Designing a nanobody against a Tetrasphaera beta helix protein

A glycine, with no side chain to shield its backbone, lies at the heart of this site on a right-handed beta helix domain-containing protein from Tetrasphaera. The surrounding loops are rich in threonine, valine and more glycine. All structures and binding outcomes here come from computation, and none has been measured.

Target sequence: MMTVKNNILLHNNHNRIGVFDNTVRGGIQVAGNDSPAIRLRNNTVGHNMALRNNDVKIAFVAKNNTIGGQGQCFGNDIAPTGSGNTAGGGLTGQCTNLD

Starting nanobody (VHH): QVQLVESGGGLVQAGDSLRLSCAASGRTSSLKIVAWFRQAPGKEREFVAAIWLLFEYPYYADSVRGRFTISKDNAKNTVNLRMNSLKSEDTAIYYCAASVRNILTHRRRPEKYDYWGQGTQVTVSS

Computed backbone of the complex, before any changes:
């Protein structure tokens, strides 16, 4: 049984961000956040997963995400760590080593 | 436990269009990606297009982008390849292939596919 969302948009947050076990027809955008931690695990994304311009203090992790389009990571204070990410359109920017 | 059967091949002139169909039977719910490959005489089998079944997201080889369209027909449970503006270079045996894994970045590698059809001939004359 698959729970399908259109998009996940997380902007201008100051608290911990966890994006886990989602099925998303559109995209995931996590942008402009000032957070202690951002973690994205086990998501299935129809289009792009974009992690842009985040200030992350403790932990920035992307693991086991399946992306139809691109994984885009740009302008973040630190690069995400992780593994097991698959993007049909490629992992770009600060995300190139996360496969 | 999955069988793939291609149809729709034939002899056409350059500039013509043709529609190939891949009919799947058996335990088809396990399939994650379906692709078309082609093989011309004396050449290796090459990737043409694939569709990620979950979201019906298409991928194309550069040589066919803009001319070919891969799609799923849910009513007929087929994956179709509409080939427009055909060229003599498109002459090949076209094979349908399917994988039970999300092999999105490895979609061009024939050895990653679990099931194969027997192929259908497409011949494009000048």
């Amino acid at each position: 049984m698959m729970t399908v969302k259109n998009n996940i948009l997380l902007h201008n947050n100051h608290n911990r961000i966890g994006v886990f076990d989602n099925t998303v027809r559109g995209g995931i955008q996590v942008a402009g956040n000032d957070s202690p931690a951002i973690r994205l695990r086990n998501n299935t994304v129809g289009h792009n997963m974009a992690l842009r311009n985040n200030d992350v203090k403790i932990a920035f992790v992307a693991k086991n995400n399946t992306i139809g389009g691109q994984g885009q990571c740009f302008g973040n204070d630190i690069a995400p760590t992780g593994s097991g990410n698959t993007a049909g359109g490629g992992l770009t920017g600060q995300c190139t080593n996360l496969d | 436990q999955v069988q793939l059967v291609e149809s729709g091949g034939g002899l056409v002139q350059a500039g013509d269009s043709l529609r190939l169909s891949c009919a799947a039977s058996g335990r088809t719910s396990s399939l994650k990606i379906v692709a078309w490959f082609r093989q011309a005489p004396g050449k290796e089998r090459e990737f043409v297009a694939a569709i990620w079944l979950l979201f019906e997201y298409p991928y194309y080889a550069d040589s066919v982008r803009g001319r070919f369209t891969i799609s799923k027909d849910n009513a007929k449970n087929t994956v179709n390849l509409r080939m427009n503006s055909l060229k003599s270079e498109d002459t090949a045996i076209y094979y349908c292939a399917a994988s039970v894994r999300n092999i999105l970045t490895h979609r061009r590698r024939p050895e990653k596919y679990d099931y194969w059809g027997q192929g259908t001939q497409v011949t494009v004359s000048s």

Numbering runs sequentially along each chain, without an antibody scheme. Every change is made in the nanobody and compared with the template, the best design so far.

The nanobody starts with two binding loops on the target. In CDR2, Trp52 rests on target Thr44, Val45, Thr66 and Gly68, and Phe55 on target Val24, Arg25, Val45 and Gly46. Tyr57 touches target Gly68, the central glycine, while Tyr59 hydrogen-bonds to its backbone and leans on target Gly88. In CDR3, Asn102 meets target Thr66, and Leu104, Thr105 and Arg107 follow the target from Thr86 to Gly88.

Trial 1. What does L104M do in CDR3? Result: Predicted binding is essentially unchanged, so leucine stays. Leucine lies against target Thr86; methionine also reaches target Thr66 and Ala87 and makes a backbone hydrogen bond to Thr86. Either nonpolar chain seems to fit, and extra contacts need not bring a gain.

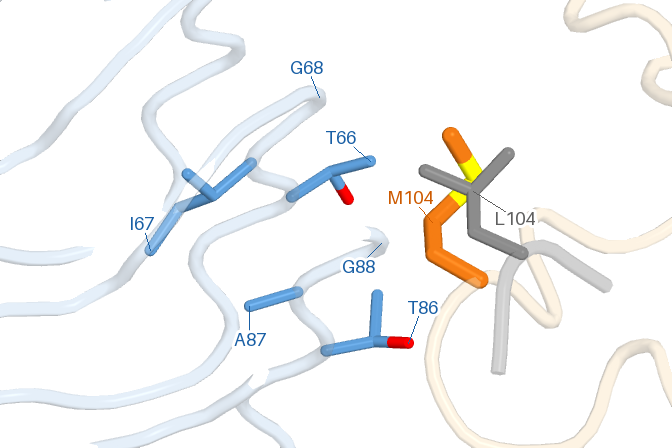
L104M near target Thr66, Thr86 and Ala87, with the old side chain gray, the new one orange and target residues blue. Dashes in these pictures mark polar contacts in a single prediction; the discussion ignores those that don't recur across predictions.

Trial 2. How does Y59W fare in CDR2? Result: Predicted binding is greatly reduced, and the variant has no reliable placement. Tryptophan is bulkier and lacks the hydroxyl with which tyrosine can bond to the backbone of target Gly68. Either difference could matter.

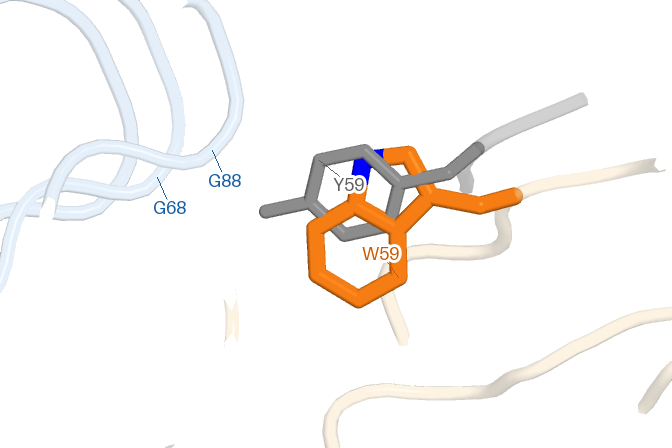
Y59W beside target Gly68 and Gly88.

Trial 3. What follows from combining F55L, Y59F and N102G? Result: Predicted binding is sharply reduced, leaving the complex uncertain. The variant gives up a ring against target Val24 and Arg25, a hydroxyl at target Gly68 and a side chain on target Thr66. No single change can take the blame.

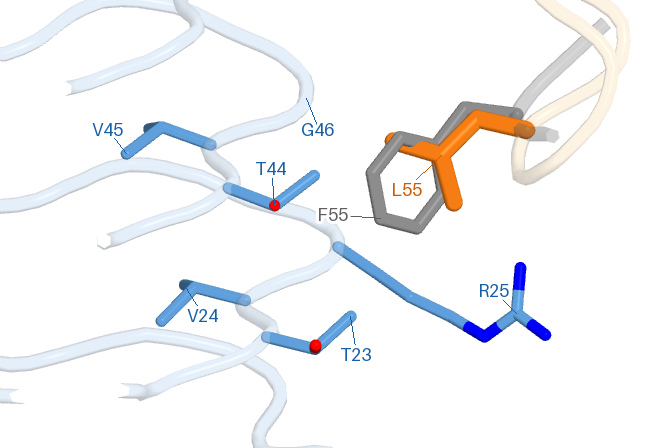
F55L among target Val24, Arg25, Val45 and Gly46.

Trial 4. What happens with Y59K? Result: Predicted binding is reduced, and no dependable arrangement emerges. Lysine can donate hydrogen bonds, but its flexible, charged chain probably replaces the ring on target Gly88 poorly.

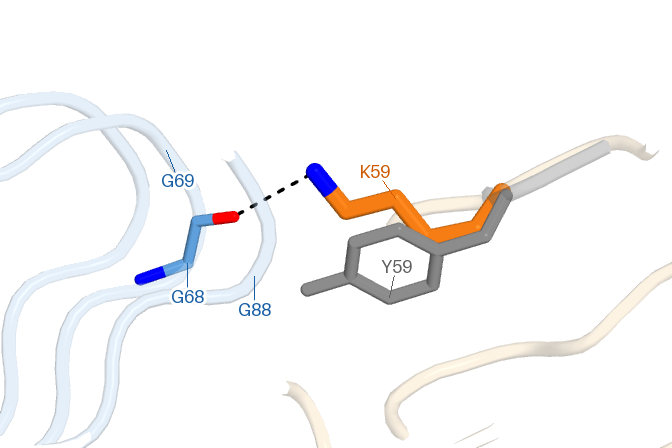
Y59K near target Gly68, Gly69 and Gly88.

Trial 5. What is the effect of L104D? Result: The change reduces predicted binding, and the contacts cannot be established. Where leucine covers target Thr86, aspartate brings a charge that is likely costly to shield from water.

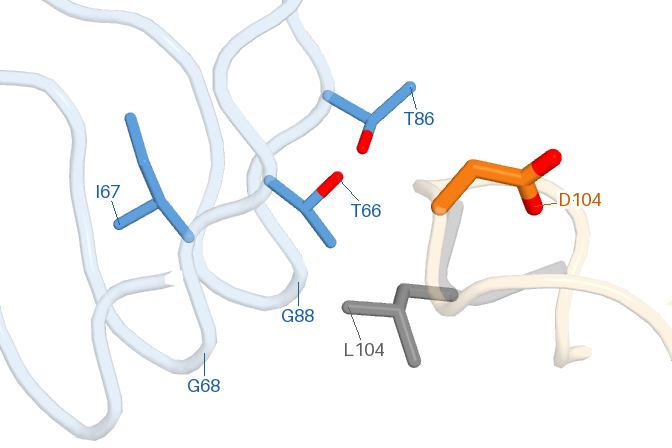
L104D near target Thr66, Thr86 and Gly88.

Trial 6. How does F55P compare? Result: Predicted binding is much reduced, with no trustworthy model of the complex. Proline probably cannot span the patch from target Val24 to Gly46 as phenylalanine does, and it may also bend CDR2.

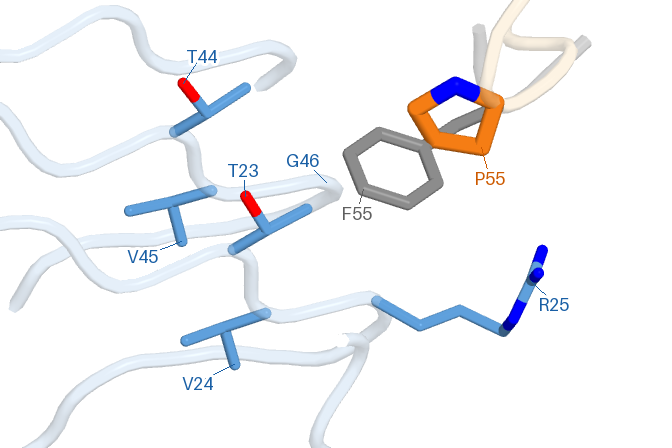
F55P laid onto the earlier design's pose, near target Val24, Arg25 and Gly46.

Trial 7. What does Y57H do in CDR2? Result: Predicted binding is improved, and His57 enters the template. Tyrosine only rests on target Gly68; histidine keeps that contact and hydrogen-bonds to the backbone of target Gly46. Its smaller, polar ring seems suited to exposed backbone. CDR3 may contribute too, as Leu104 and Thr105 gain hydrogen bonds to target Thr86 and Ala87, respectively.

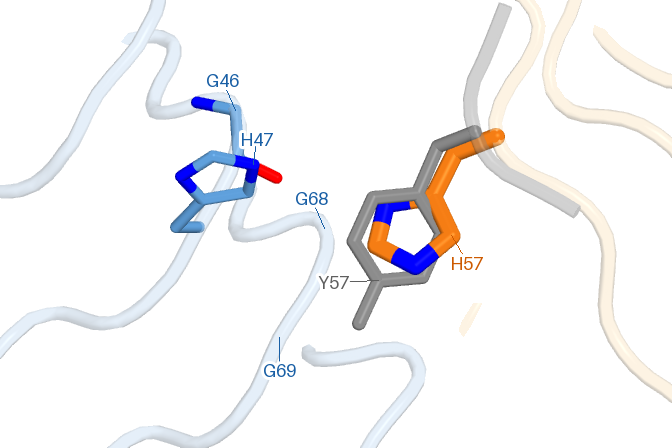
Y57H with target Gly46, His47 and Gly68.

Trial 8. What comes of F55V? Result: A large reduction in predicted binding follows, and the nanobody's position is unclear. The template's phenylalanine lies against target Arg25 and Gly46. Valine is also nonpolar, which suggests that reach and a flat face matter here.

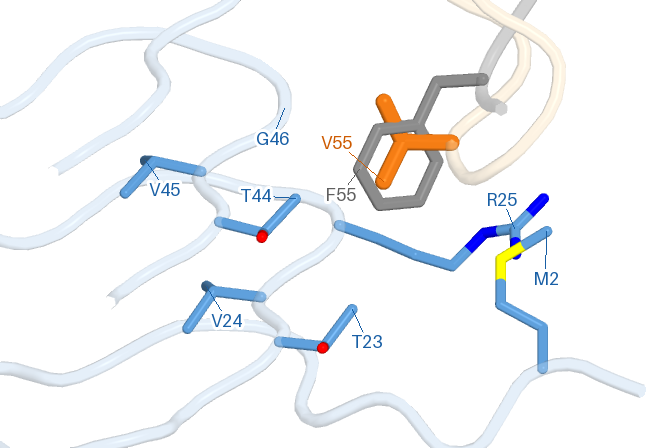
F55V near target Val24, Arg25 and Gly46.

Trial 9. How does I103P affect the design? Result: Predicted binding is about the same, and isoleucine stays. Both residues only graze target Thr86, which may explain the tolerance. Elsewhere, His106 gains a hydrogen bond to target Asp99, while His57 stops resting on target Gly68.

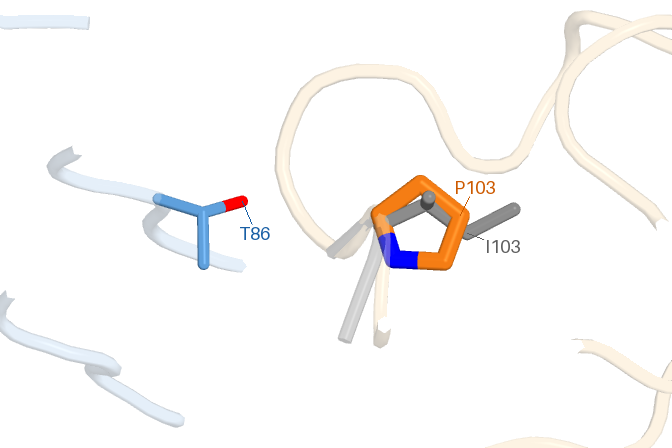
I103P beside target Thr86.

Trial 10. What do Y59R, I103V and L104R do together? Result: They greatly reduce predicted binding and leave the interface unresolved. Long, charged chains replace the tyrosine bonded to target Gly68 and the leucine at target Thr86. These seem likelier culprits than the peripheral valine, though the trial cannot separate them.

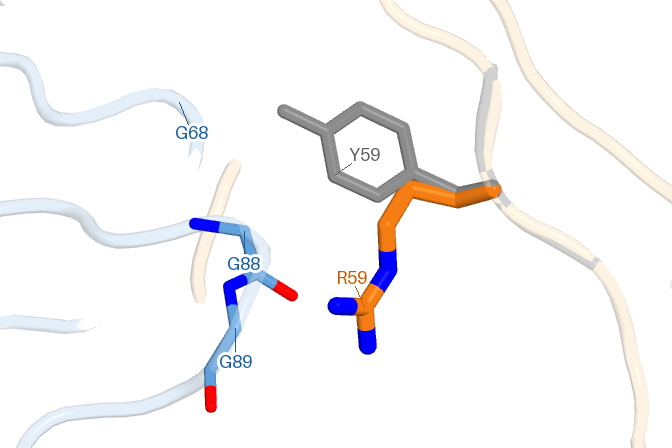
Y59R laid onto the earlier design's pose, near target Gly68, Gly88 and Gly89.

Trial 11. What happens with L104P? Result: Predicted binding is heavily reduced, and no convincing complex forms in the model. The template's Leu104 makes a backbone hydrogen bond to target Thr86. Proline has no backbone NH and restricts the loop's shape, so it may disrupt that pairing.

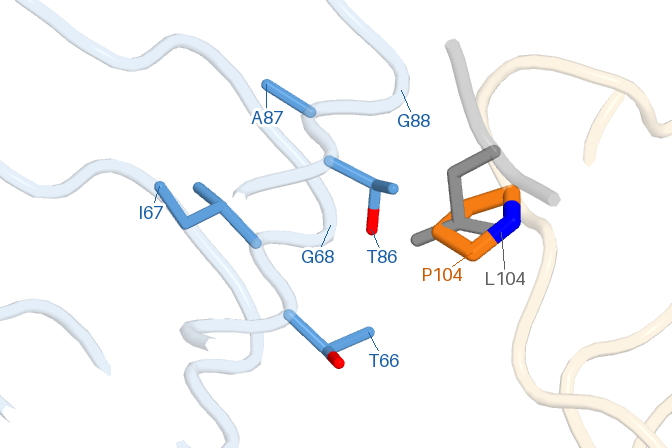
L104P near target Thr66, Thr86 and Ala87.

Trial 12. How does the combination of H57R, I103N and R107Y fare? Result: Predicted binding is improved, and all three join the template. Position 57 moves its hydrogen bond from the backbone of target Gly46 to that of Gly68, which it still leans on. Asn103, like isoleucine, just brushes target Thr86. Tyr107 keeps arginine's contact with target Gly88 but loses the hydrogen bond. Asn102 gains a backbone bond to target Thr86 as Leu104 and Thr105 lose their bonds to it. These mixed shifts do not reveal which change helps.

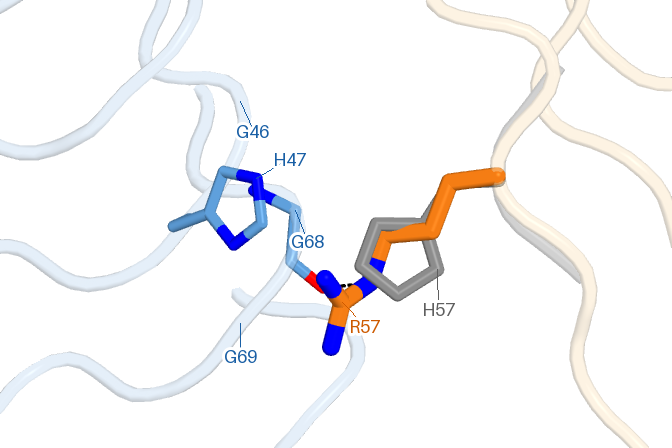
H57R with target Gly46, His47 and Gly68.

Trial 13. What does Y59F do alone? Result: Predicted binding is reduced. The ring still sits on target Gly88, but the hydrogen bond to the backbone of target Gly68 disappears. Since only the hydroxyl is removed, this is good evidence that the bond matters.

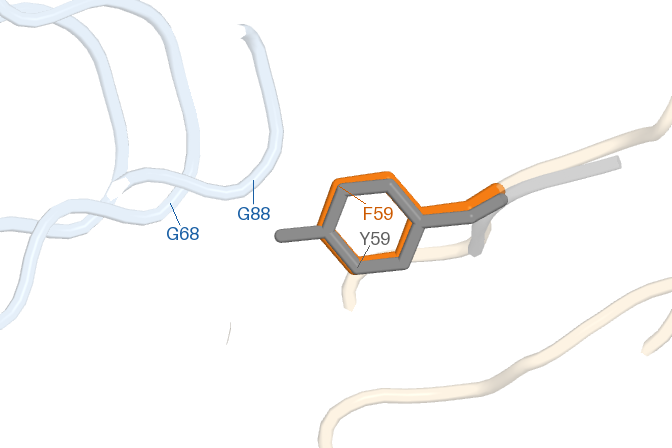
Y59F beside target Gly68 and Gly88.

Trial 14. What follows from W52T in CDR2? Result: This change reduces predicted binding. Tryptophan covers target Thr44, Val45, Gly46, Thr66 and Gly68, whereas threonine holds no lasting contact and is probably too small to bridge these loops. New contacts from Phe55, Arg57 and Leu104 do not compensate.

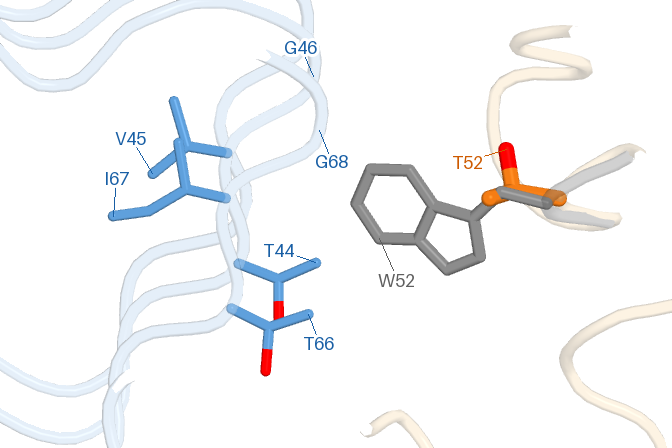
W52T among target Thr44, Val45, Thr66 and Gly68.

Trial 15. How does R57Q compare? Result: With glutamine, predicted binding is reduced. Both side chains rest on target Gly68 and hydrogen-bond to its backbone, so the contacts do not explain the difference.

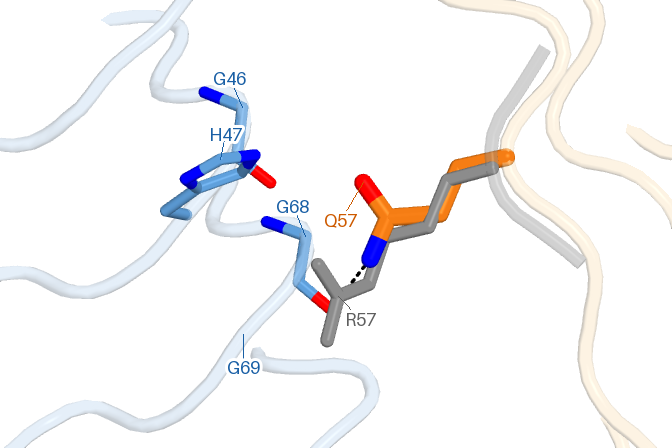
R57Q near target Gly46, His47 and Gly68.

Trial 16. What is the effect of T105S in CDR3? Result: Predicted binding is improved, and the template takes Ser105. Serine keeps threonine's hydrogen bond to the backbone of target Ala87. It also settles against target Thr86, bonding to it through both backbone and side chain. Leu104 regains its backbone bond to that threonine, while Asn102 loses its own. Dropping a methyl group may let the loop sit closer.

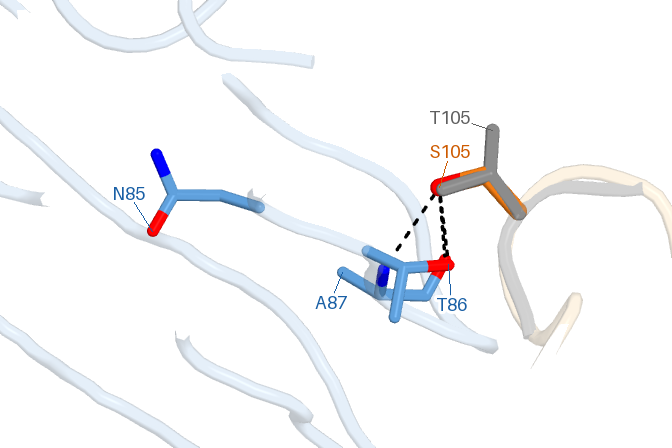
T105S beside target Asn85, Thr86 and Ala87.

Trial 17. What does W52Y do? Result: Predicted binding is greatly reduced. Tyrosine keeps tryptophan's contacts with target Thr44 and Thr66 but loses Val45 and Gly68, even as Phe55 touches more of the target. A single ring seems too narrow, though the contacts do not explain why the drop is steeper than with threonine.

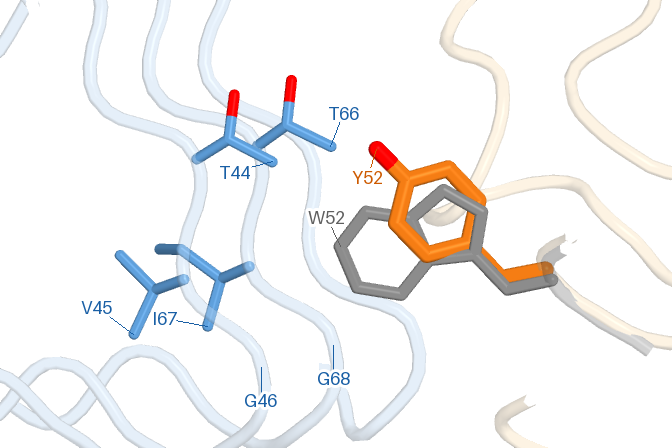
W52Y among target Thr44, Val45, Thr66 and Gly68.

Trial 18. What comes of Y59N? Result: Predicted binding is strongly reduced, and the nanobody cannot be placed with confidence. Asparagine is polar, but probably too short to reach the backbone of target Gly68, and it has no ring to lay on target Gly88.

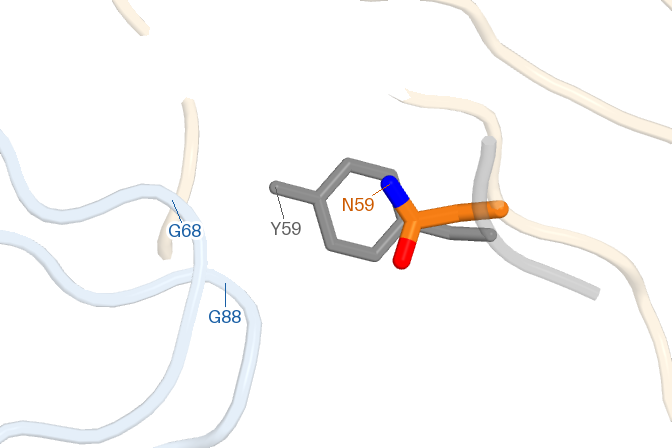
Y59N beside target Gly68 and Gly88.

The best design is the template from trial 16, which differs from the start by Y57R, I103N, T105S and R107Y. Its predicted binding is greatly improved over the start, and its interface is modelled with confidence.

Final nanobody: QVQLVESGGGLVQAGDSLRLSCAASGRTSSLKIVAWFRQAPGKEREFVAAIWLLFERPYYADSVRGRFTISKDNAKNTVNLRMNSLKSEDTAIYYCAASVRNNLSHYRRPEKYDYWGQGTQVTVSS

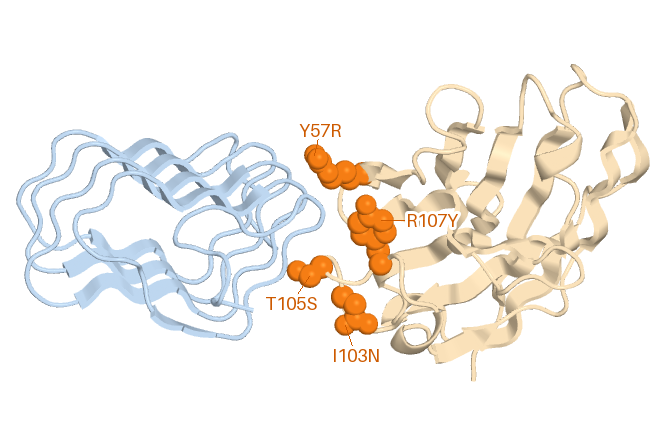
The whole final complex, with the target pale blue, the nanobody pale orange and side chains that differ from the start as orange spheres.

What does this target want from a binder? The predictions favor broad rings laid over its small loop residues, with hydrogen bonds to the exposed backbone. CDR2 supplies Trp52 across target Thr44, Val45, Thr66 and Gly68, and Phe55 against target Val24, Arg25 and Gly46. Tyr59 appears to need both its hydroxyl for target Gly68 and its ring for target Gly88. At 57, histidine is favored over tyrosine and arginine over glutamine; the final arginine bonds to target His47 and Gly68.

In CDR3, the predictions favor a nonpolar leucine or methionine at 104 and a small hydroxyl-bearing serine at 105, both against target Thr86 and Ala87. Position 103 seems tolerant, and the separate value of Asn102, Asn103 and Tyr107 is untested. The predictions argue against smaller side chains at 52 and 55, replacing Tyr59, and aspartate or proline at 104.